User: One histidine stands out in this site: it belongs to the HKD motif, the catalytic signature of phospholipase D enzymes. The target here is phospholipase D from an Acidobacteriota bacterium, possibly one domain of it, and the binder is a 65-residue miniprotein. These are the starting sequences.
Target: MSQEVAVHFTRNGSVAELIAAEVREARRSVDAALYRLTHPSLARSLGEAASRGLQIRLVLDQEKYAESPGTRQLLAGYGLSFRLLSGRRGPGAKMHHKFAIFDRRTALTGSYNWTTESEDLNFDNLIVLRDADAIAEYAREFELLWAAAEKIKPAAGE
Starting binder: PLKFTQEMMDAFLEGQAELQRVLYAENGIDEDDDDAGKSEAAKAINAVLDAIFEAFQEIKRRLTQ

In silico complex, binder last:
Amino acid sequence: MSQEVAVHFTRNGSVAELIAAEVREARRSVDAALYRLTHPSLARSLGEAASRGLQIRLVLDQEKYAESPGTRQLLAGYGLSFRLLSGRRGPGAKMHHKFAIFDRRTALTGSYNWTTESEDLNFDNLIVLRDADAIAEYAREFELLWAAAEKIKPAAGE
Amino acid sequence: PLKFTQEMMDAFLEGQAELQRVLYAENGIDEDDDDAGKSEAAKAINAVLDAIFEAFQEIKRRLTQ
């Protein structure tokens, strides 16, 4: 059977290493909608991919971004482009996705936030999808999020 | 002349993440809690972490002029 769906659990091994490998192997693009991004090694892998010339697009939850120095520092330190979004009912609701799409051919989703807590402390799952129809659905969702999300002025901190 | 290197940024960011983890843990703050950043302890810790990052960014700015 082709590996159209694979399931991983943090109980059984490193999910961070799996995500980093997907980022490292990507050749063209990473689109990610992430509720929380504070894991330094994962952010570094995105920065390295951007340095290789990949198109990196991040949609992050507005409130978690505002509350998290770690998130802001990683984004600034690695020069990552991002947009912010709240949930469907505005402030107080969440952009609660935890998915990423690599080269429009692989999607990762599940309960795993890109945080050291998910990696080291939590019971979380990560699902790898290579089914073209599923990836098309995630790509459509990402485009809607990206279009709705608020831009942050690039390099404005200078 | 010495420039601000990627290794310096990597080390700083990893150190900041570890410092935040330790400070939150020692103060009973679970970062996965939806309300984690709203406590007075978390706000004070975050202000310090932000100030350290701003100081680090000033170093980078001076070294790359």
What surrounds that histidine, and how does the binder sit there?

Reply: The histidine is target His96. The site also has target loops carrying Arg36, Lys94, Asn113 and Thr115, and helices carrying Pro40, Arg44, Glu67, Pro69, Gln73, Gly77 and Glu117. The binder lays two helices against the helical part, while its acidic connecting loop reaches Arg36, Lys94 and Glu117. All structures and binding effects discussed here come from a prediction model; none has been measured in a laboratory.

User: Start in the loop. Binder Asp32 forms a salt bridge with target Arg36 and hydrogen-bonds to Asn122, but it also lies near Glu117. What does D32N do?

Reply: It scores above the starting design in the prediction, so Asn32 is carried forward. The salt bridge to Arg36 goes, while the hydrogen bond to Asn122 and the packing against Glu117 stay. A likely reason is that neutral asparagine no longer puts a negative charge beside Glu117.

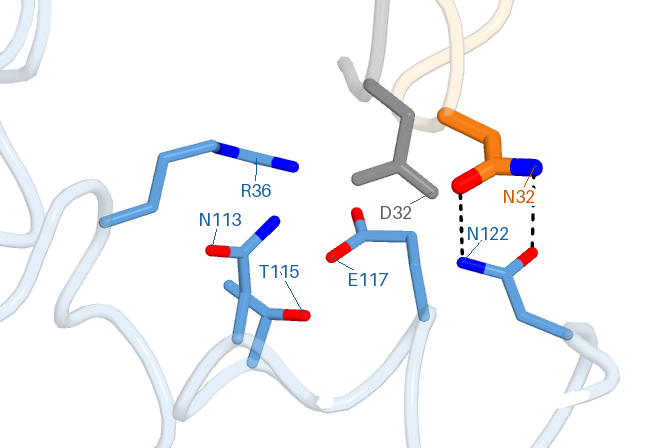
D32N beside target Arg36, Asn113, Thr115, Glu117 and Asn122, with the old side chain gray, the new one orange and the target's residues blue. The close-ups each come from a single predicted structure, whose polar contacts are dashed; the text follows the consensus of the predictions, so the two can differ.

User: The next step pairs a loop change with one on the second helix: E31D plus F53W. How does the pair do?

Reply: It comes out ahead in the prediction, and both changes join the incumbent. Binder Glu31 only packs against Glu117, a like charge. Asp31 stays near Glu117 but gains a salt bridge and a backbone hydrogen bond to Arg36, plus a hydrogen bond to Thr38. Trp53 touches the same residues as Phe53, Gln73 and Ala76. The new loop contacts may explain the gain, but the step cannot divide credit between the two changes.

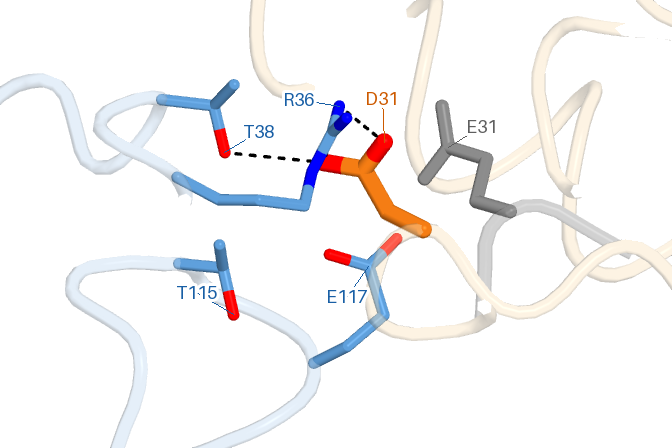
E31D beside target Arg36, Thr38, Thr115 and Glu117.

User: Position 53 now holds tryptophan. What about W53Y?

Reply: Predicted affinity decreases, so Trp53 stays. Tyrosine still packs on target Gln73 but loses Ala76. Its smaller ring system probably covers less of this surface.

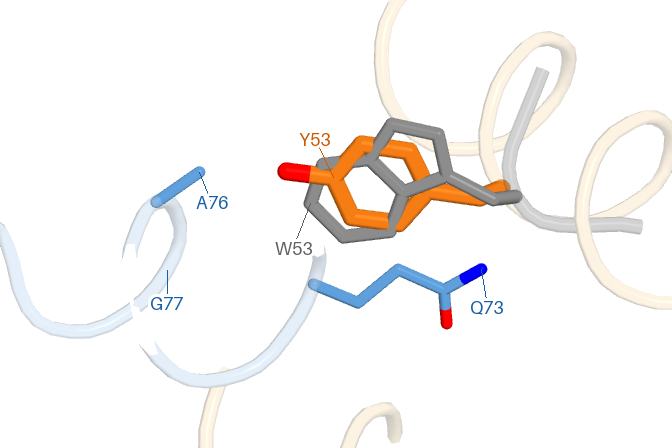
W53Y beside target Gln73, Ala76 and Gly77.

User: Binder Leu13, on the first helix, packs on Gln73, Leu74 and Tyr78. Consider L13F plus D31E.

Reply: The pair scores below the incumbent in the prediction and is not kept. Phe13 keeps Leu13's contacts and adds Gly77. Glu31, however, loses the links to Arg36 and Thr38 while remaining near Glu117, and Trp53 loses Ala76. The lost loop contacts are a plausible cause, though the two changes are not separated here.

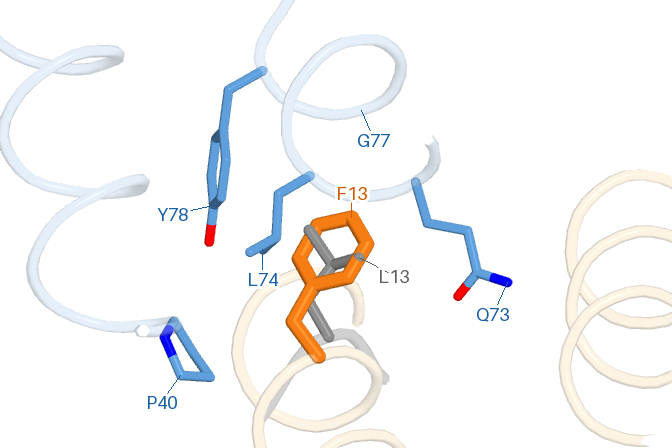
L13F beside target Pro40, Gln73, Leu74, Gly77 and Tyr78.

User: And L13F plus A25S? Ala25 is also on the first helix.

Reply: This pair, too, is predicted to be harmful, and the incumbent stands. Neither Ala25 nor Ser25 has a steady contact with the target. Phe13 again adds Gly77, while Trp53 again loses Ala76. That lost contact may matter, but the pair alone cannot assign blame.

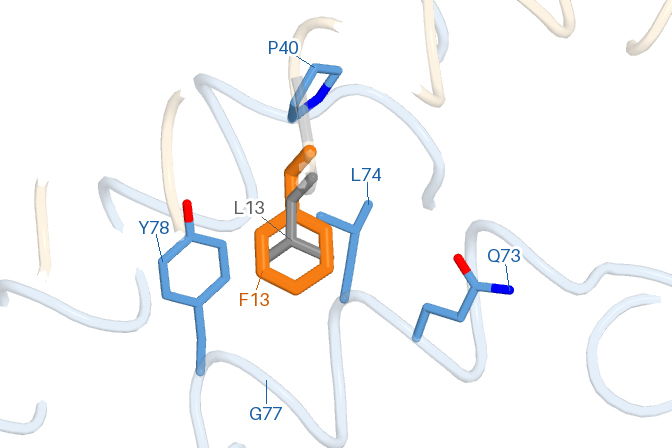
L13F beside target Pro40, Gln73, Leu74, Gly77 and Tyr78.

User: Then take L13F by itself.

Reply: Alone, it still falls behind in the prediction, so Leu13 remains. The contacts do not explain why: Phe13 keeps all three of leucine's partners and gains Gly77, and elsewhere only a like-charge approach between binder Lys38 and target Lys64 disappears. Phenylalanine's extra bulk may fit less comfortably, but that is a guess.

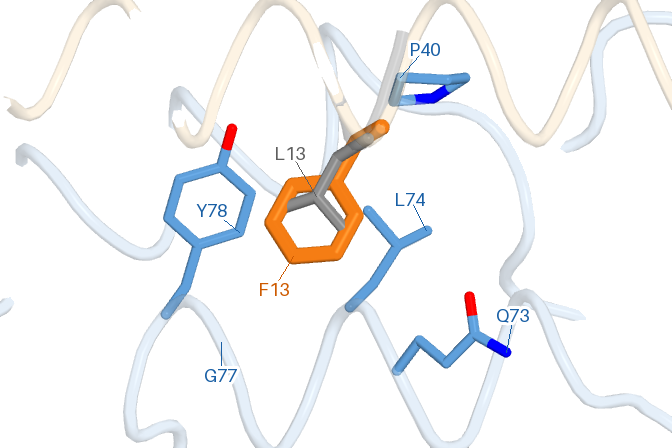
L13F beside target Pro40, Gln73, Leu74, Gly77 and Tyr78.

User: Met9 lies one helical turn before Leu13 and packs on target Gly77. What does M9Q do?

Reply: The prediction puts it below the incumbent, and Met9 stays. Gln9 replaces the packing with a hydrogen bond to Gly77's backbone. The polar contact apparently does not repay the loss of a greasy side chain.

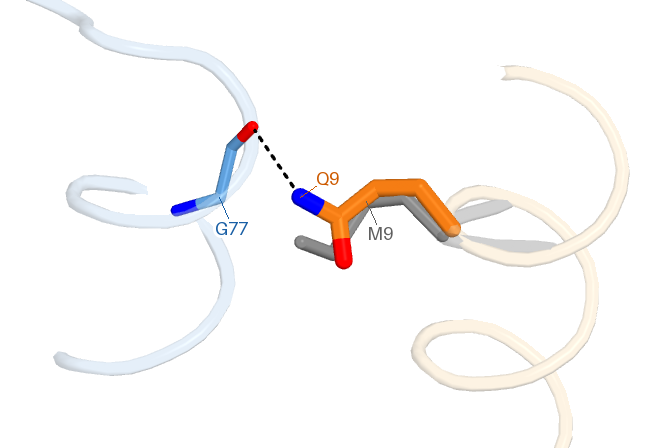
M9Q beside target Gly77.

User: The next step is R21N plus N32Q. Arg21 is on the first helix, only just within reach of Thr116; Asn32 now hydrogen-bonds to Asn113, Thr115 and Ser118.

Reply: Predicted affinity decreases, and neither change is kept. Asn21 gains a hydrogen bond to Thr116, but Gln32 gives up asparagine's three partners for packing on Glu117 and a hydrogen bond to Asn122. Asp31 also loses its backbone hydrogen bond to Arg36. Glutamine's extra length may disturb the loop's polar network, although Arg21 changes at the same time.

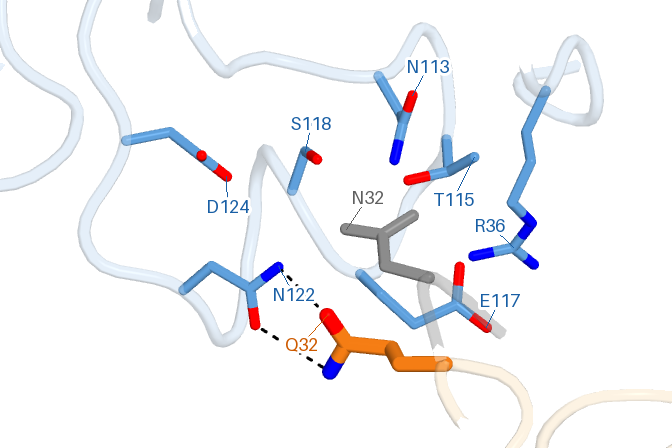
N32Q beside target Arg36, Asn113, Thr115, Glu117, Ser118, Asn122 and Asp124.

User: How about Q16N plus W53F? Gln16 is on the first helix and hydrogen-bonds to target Gln73.

Reply: It lands far below the incumbent in the prediction, so both original residues stay. The size of that drop is not visible in the contacts: Asn16 keeps the hydrogen bond to Gln73, Phe53 still packs on Gln73 and Ala76, and Leu13 even gains Gly77. Nor can the loss be pinned on either change.

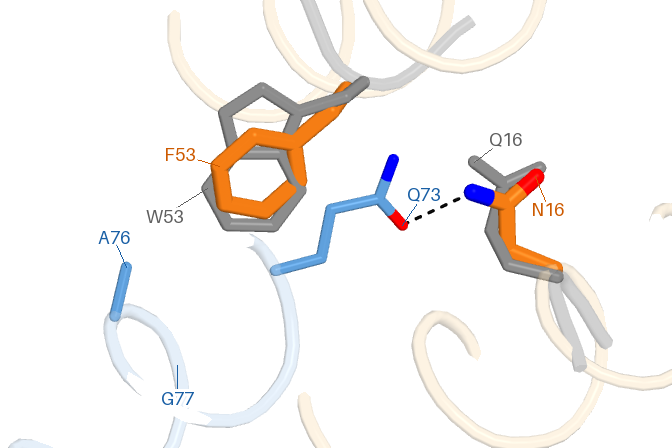
W53F and Q16N beside target Gln73, Ala76 and Gly77.

User: Ala17 is next to Gln16 and packs on target Pro40. What happens with A17G?

Reply: It is predicted to be harmful, and Ala17 stays. Glycine has no side chain to cover Pro40, leaving only a marginal contact. Losing that small nonpolar group probably accounts for the drop.

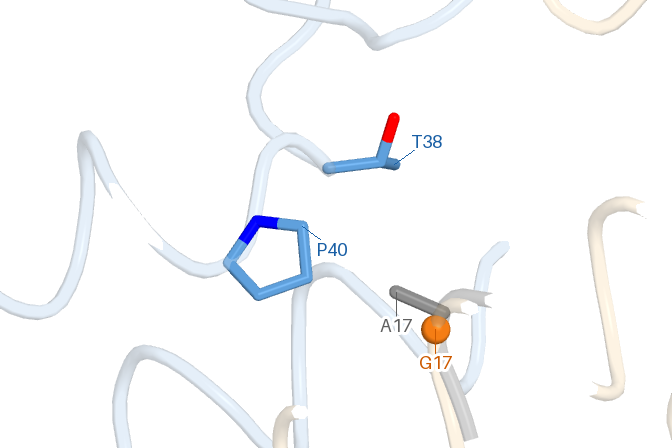
A17G beside target Thr38 and Pro40.

User: Back to the loop, with D30R plus D31E. Asp30 sits at the edge of Glu117 and Asn122, while Asp31 has its salt bridge to Arg36.

Reply: The pair scores above the incumbent in the prediction, and both changes are carried forward. Arg30 packs on Glu117. Glu31 gives up the Arg36 salt bridge but hydrogen-bonds through its backbone to Arg36 and Glu117, keeps the Thr38 hydrogen bond, and packs on Thr38 and Thr115. Asn32 and Asp33 also gain backbone hydrogen bonds. Placing a positive charge by Glu117 probably helps, but the shares of the two changes remain unknown.

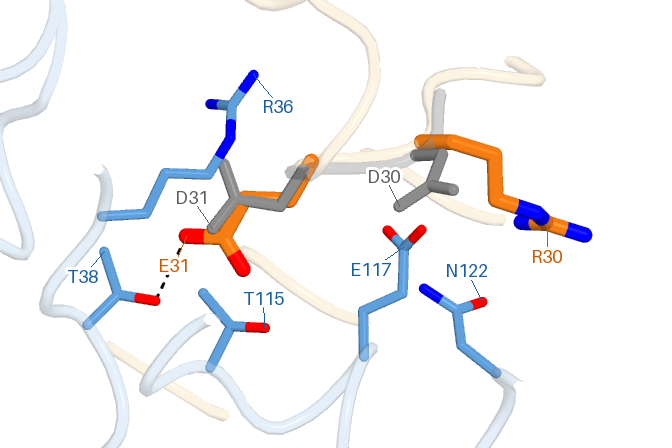
D31E and D30R beside target Arg36, Thr38, Thr115, Glu117 and Asn122.

User: Now F12R plus W53Q. Phe12, on the first helix, makes only marginal contact with Gln73.

Reply: This one falls far behind in the prediction and is dropped. Arg12 has no steady target contact, and Gln53 keeps Gln73 but loses Ala76. In the loop, Asn32 and Asp33 lose their backbone hydrogen bonds to Arg36. Swapping two aromatic side chains for polar ones may be costly, but the step does not show which matters more.

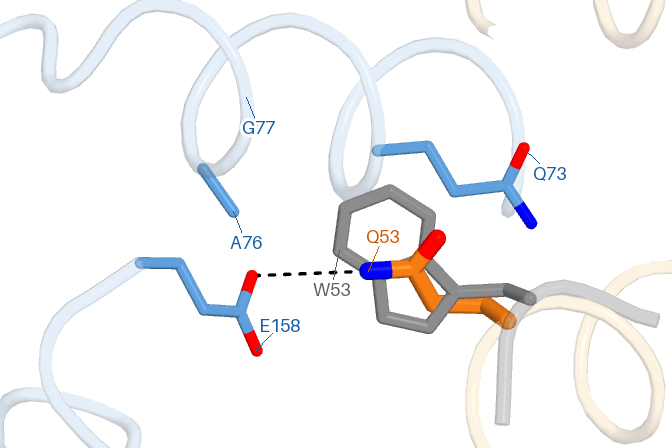
W53Q beside target Gln73, Ala76, Gly77 and Glu158.

User: What if the aspartate returns at 32, in N32D plus W53Y?

Reply: The pair is predicted to be harmful, so Asn32 and Trp53 stay. Asp32 forms a salt bridge with Arg36 and keeps hydrogen bonds to Thr115 and Ser118, but it puts a like charge near Glu117; Glu31 also comes close to Glu117. Tyr53 loses Ala76, as it does when tested alone. Charge repulsion and the smaller ring could both contribute.

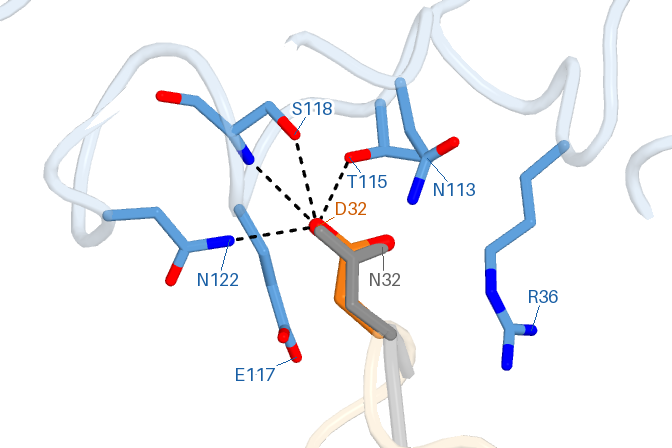
N32D beside target Arg36, Asn113, Thr115, Glu117, Ser118 and Asn122.

User: Leu13 can also be made smaller. What does L13V do?

Reply: Predicted affinity decreases again, and leucine stays. Val13 still packs on Leu74 and Tyr78 but no longer on Gln73. The shorter side chain probably leaves some of that surface uncovered.

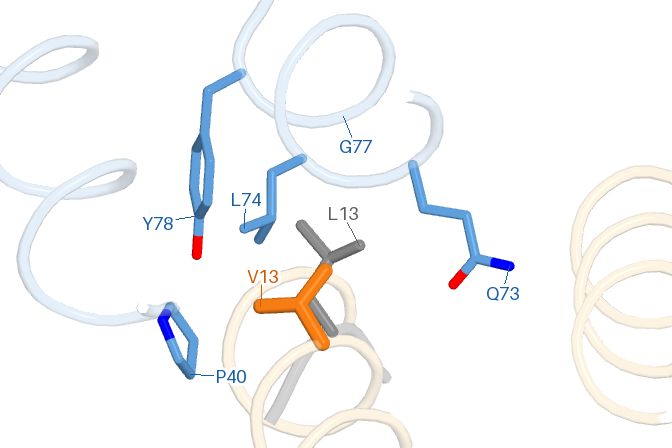
L13V beside target Pro40, Gln73, Leu74, Gly77 and Tyr78.

User: The loop has changed since A17G was first considered. Does A17G fare differently against the present incumbent?

Reply: No, it still comes out behind in the prediction, and Ala17 remains. Its packing on Pro40 again shrinks to a marginal contact, while Asn32 gains packing on Asn113. The missing methyl group is again the simplest explanation.

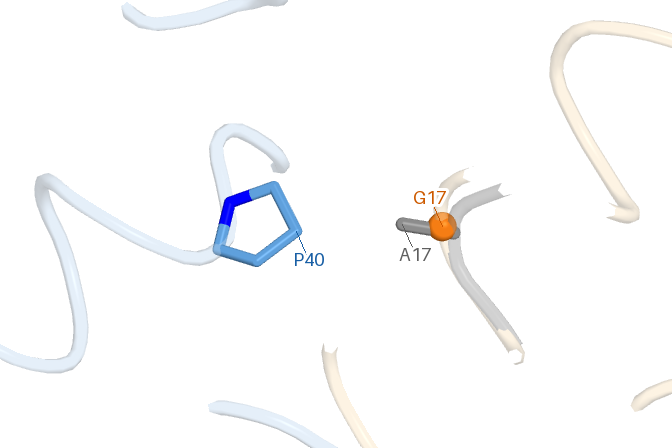
A17G beside target Pro40.

User: On the second helix, Leu49 packs on Pro69, and its backbone hydrogen-bonds to Gln73. What about L49Y?

Reply: The prediction places it far below the incumbent, so Leu49 stays. Tyr49 is shown with the same two contacts, so they do not explain the fall. Tyrosine's larger, more polar side chain may suit the spot poorly, but nothing listed confirms it.

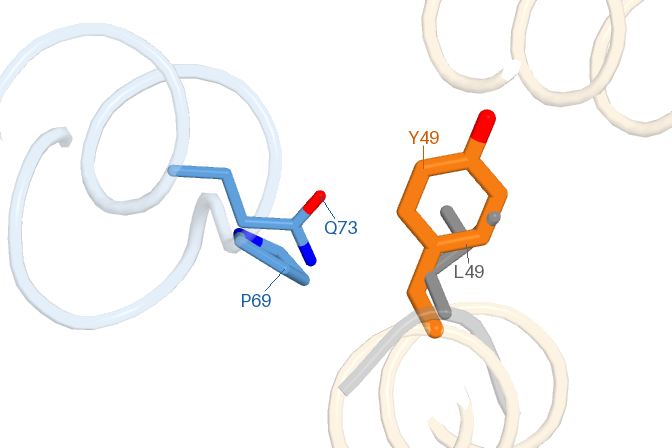
L49Y beside target Pro69 and Gln73.

User: Gly37 is in the loop, barely reaching target Glu67. What does G37E do, given that acidic neighbor?

Reply: It is predicted to be helpful, and Glu37 joins the incumbent. The new side chain forms salt bridges with Arg36 and Lys64, while packing against Glu67 despite the like charge. Asn32 gains packing on Asn113 but loses its backbone hydrogen bond to Arg36, and Asn46 loses its hydrogen bond to Glu67's backbone. Attraction to two positive residues probably outweighs these costs.

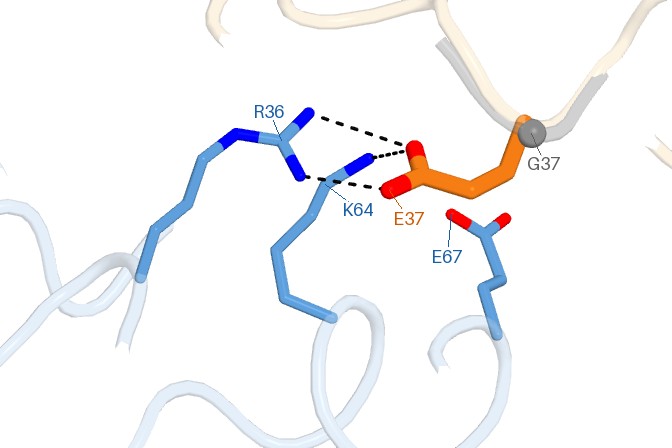
G37E beside target Arg36, Lys64 and Glu67.

User: Next is Q6K plus L13F. Gln6, near the start of the first helix, just reaches Tyr78.

Reply: The pair scores far below the incumbent in the prediction and is not kept. Lys6 forms a salt bridge with target Glu48 but sits near the like charge of Arg44. Phe13 adds Gly77, yet Leu49 loses Pro69 and Trp53 loses Ala76. Weaker packing by the second helix may be the cause, with the two changes still entangled.

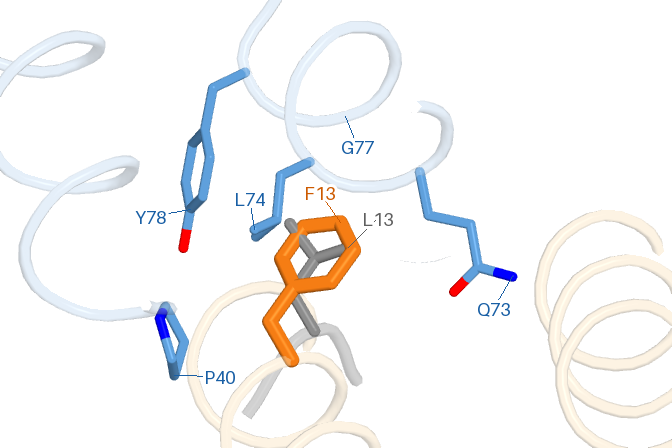
L13F beside target Pro40, Gln73, Leu74, Gly77 and Tyr78.

User: And L13F alone against this same incumbent?

Reply: By itself it is also far behind in the prediction, so Leu13 stays. Phe13 gains Gly77 and Asp50 gains a hydrogen bond to Gln73, but Arg30 loses its packing on Glu117, Leu49 loses Pro69 and Trp53 loses Ala76. The bulkier ring may disturb packing elsewhere, outweighing its own extra contact.

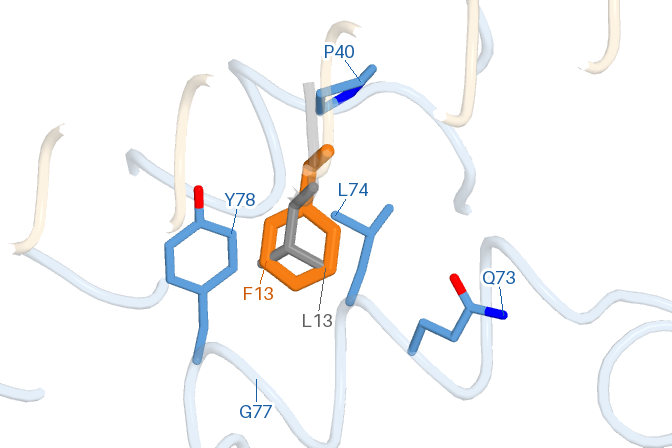
L13F beside target Pro40, Gln73, Leu74, Gly77 and Tyr78.

User: Which design is best overall, then?

Reply: It is the incumbent that gained G37E, and it scores far above the starting design in the prediction. Compared with the start, it carries D30R, D32N, G37E and F53W; position 31 has gone to aspartate and back to glutamate.
Final binder: PLKFTQEMMDAFLEGQAELQRVLYAENGIRENDDDAEKSEAAKAINAVLDAIWEAFQEIKRRLTQ

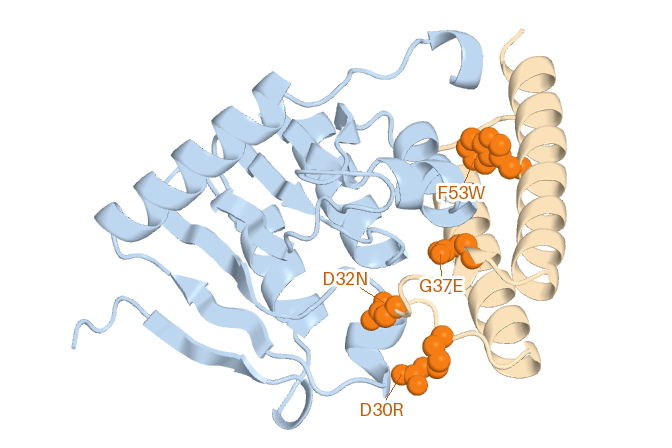
The whole final complex, with the target pale blue, the binder pale orange and the side chains that differ from the start shown as orange spheres.

User: So what does this target want from a binder?

Reply: The predictions favor two helices with well-fitted nonpolar side chains, joined by a loop whose charges match the target's. On the first helix, they favor Met9 against Gly77, Leu13 against Gln73, Leu74 and Tyr78, and Ala17 against Pro40. Glutamine at 9, phenylalanine or valine at 13, and glycine at 17 each lower the predicted result when tested alone.

On the second helix, Leu49 is favored over tyrosine by Pro69. Trp53 is favored over tyrosine against Gln73 and Ala76; phenylalanine and glutamine also do worse there, but only alongside other changes.

In the loop, the surroundings of Glu117 favor neutral Asn32 over aspartate, and probably a positive Arg30, though that arrives together with D31E. Glutamate at 37 suits Arg36 and Lys64. Position 31 stays unsettled, because its changes always come with others. Several charge pairs are never tested by a change: Glu14 with Arg44, Asp34 with Lys94, Lys38 with Glu63, and Asp50 with Arg72. Keeping them is reasonable, but unproven even within the predictions.

What to avoid, on this evidence, is negative charge crowding Glu117, lost nonpolar cover on the helices, and the assumption that a bigger side chain or one more contact means a better binder.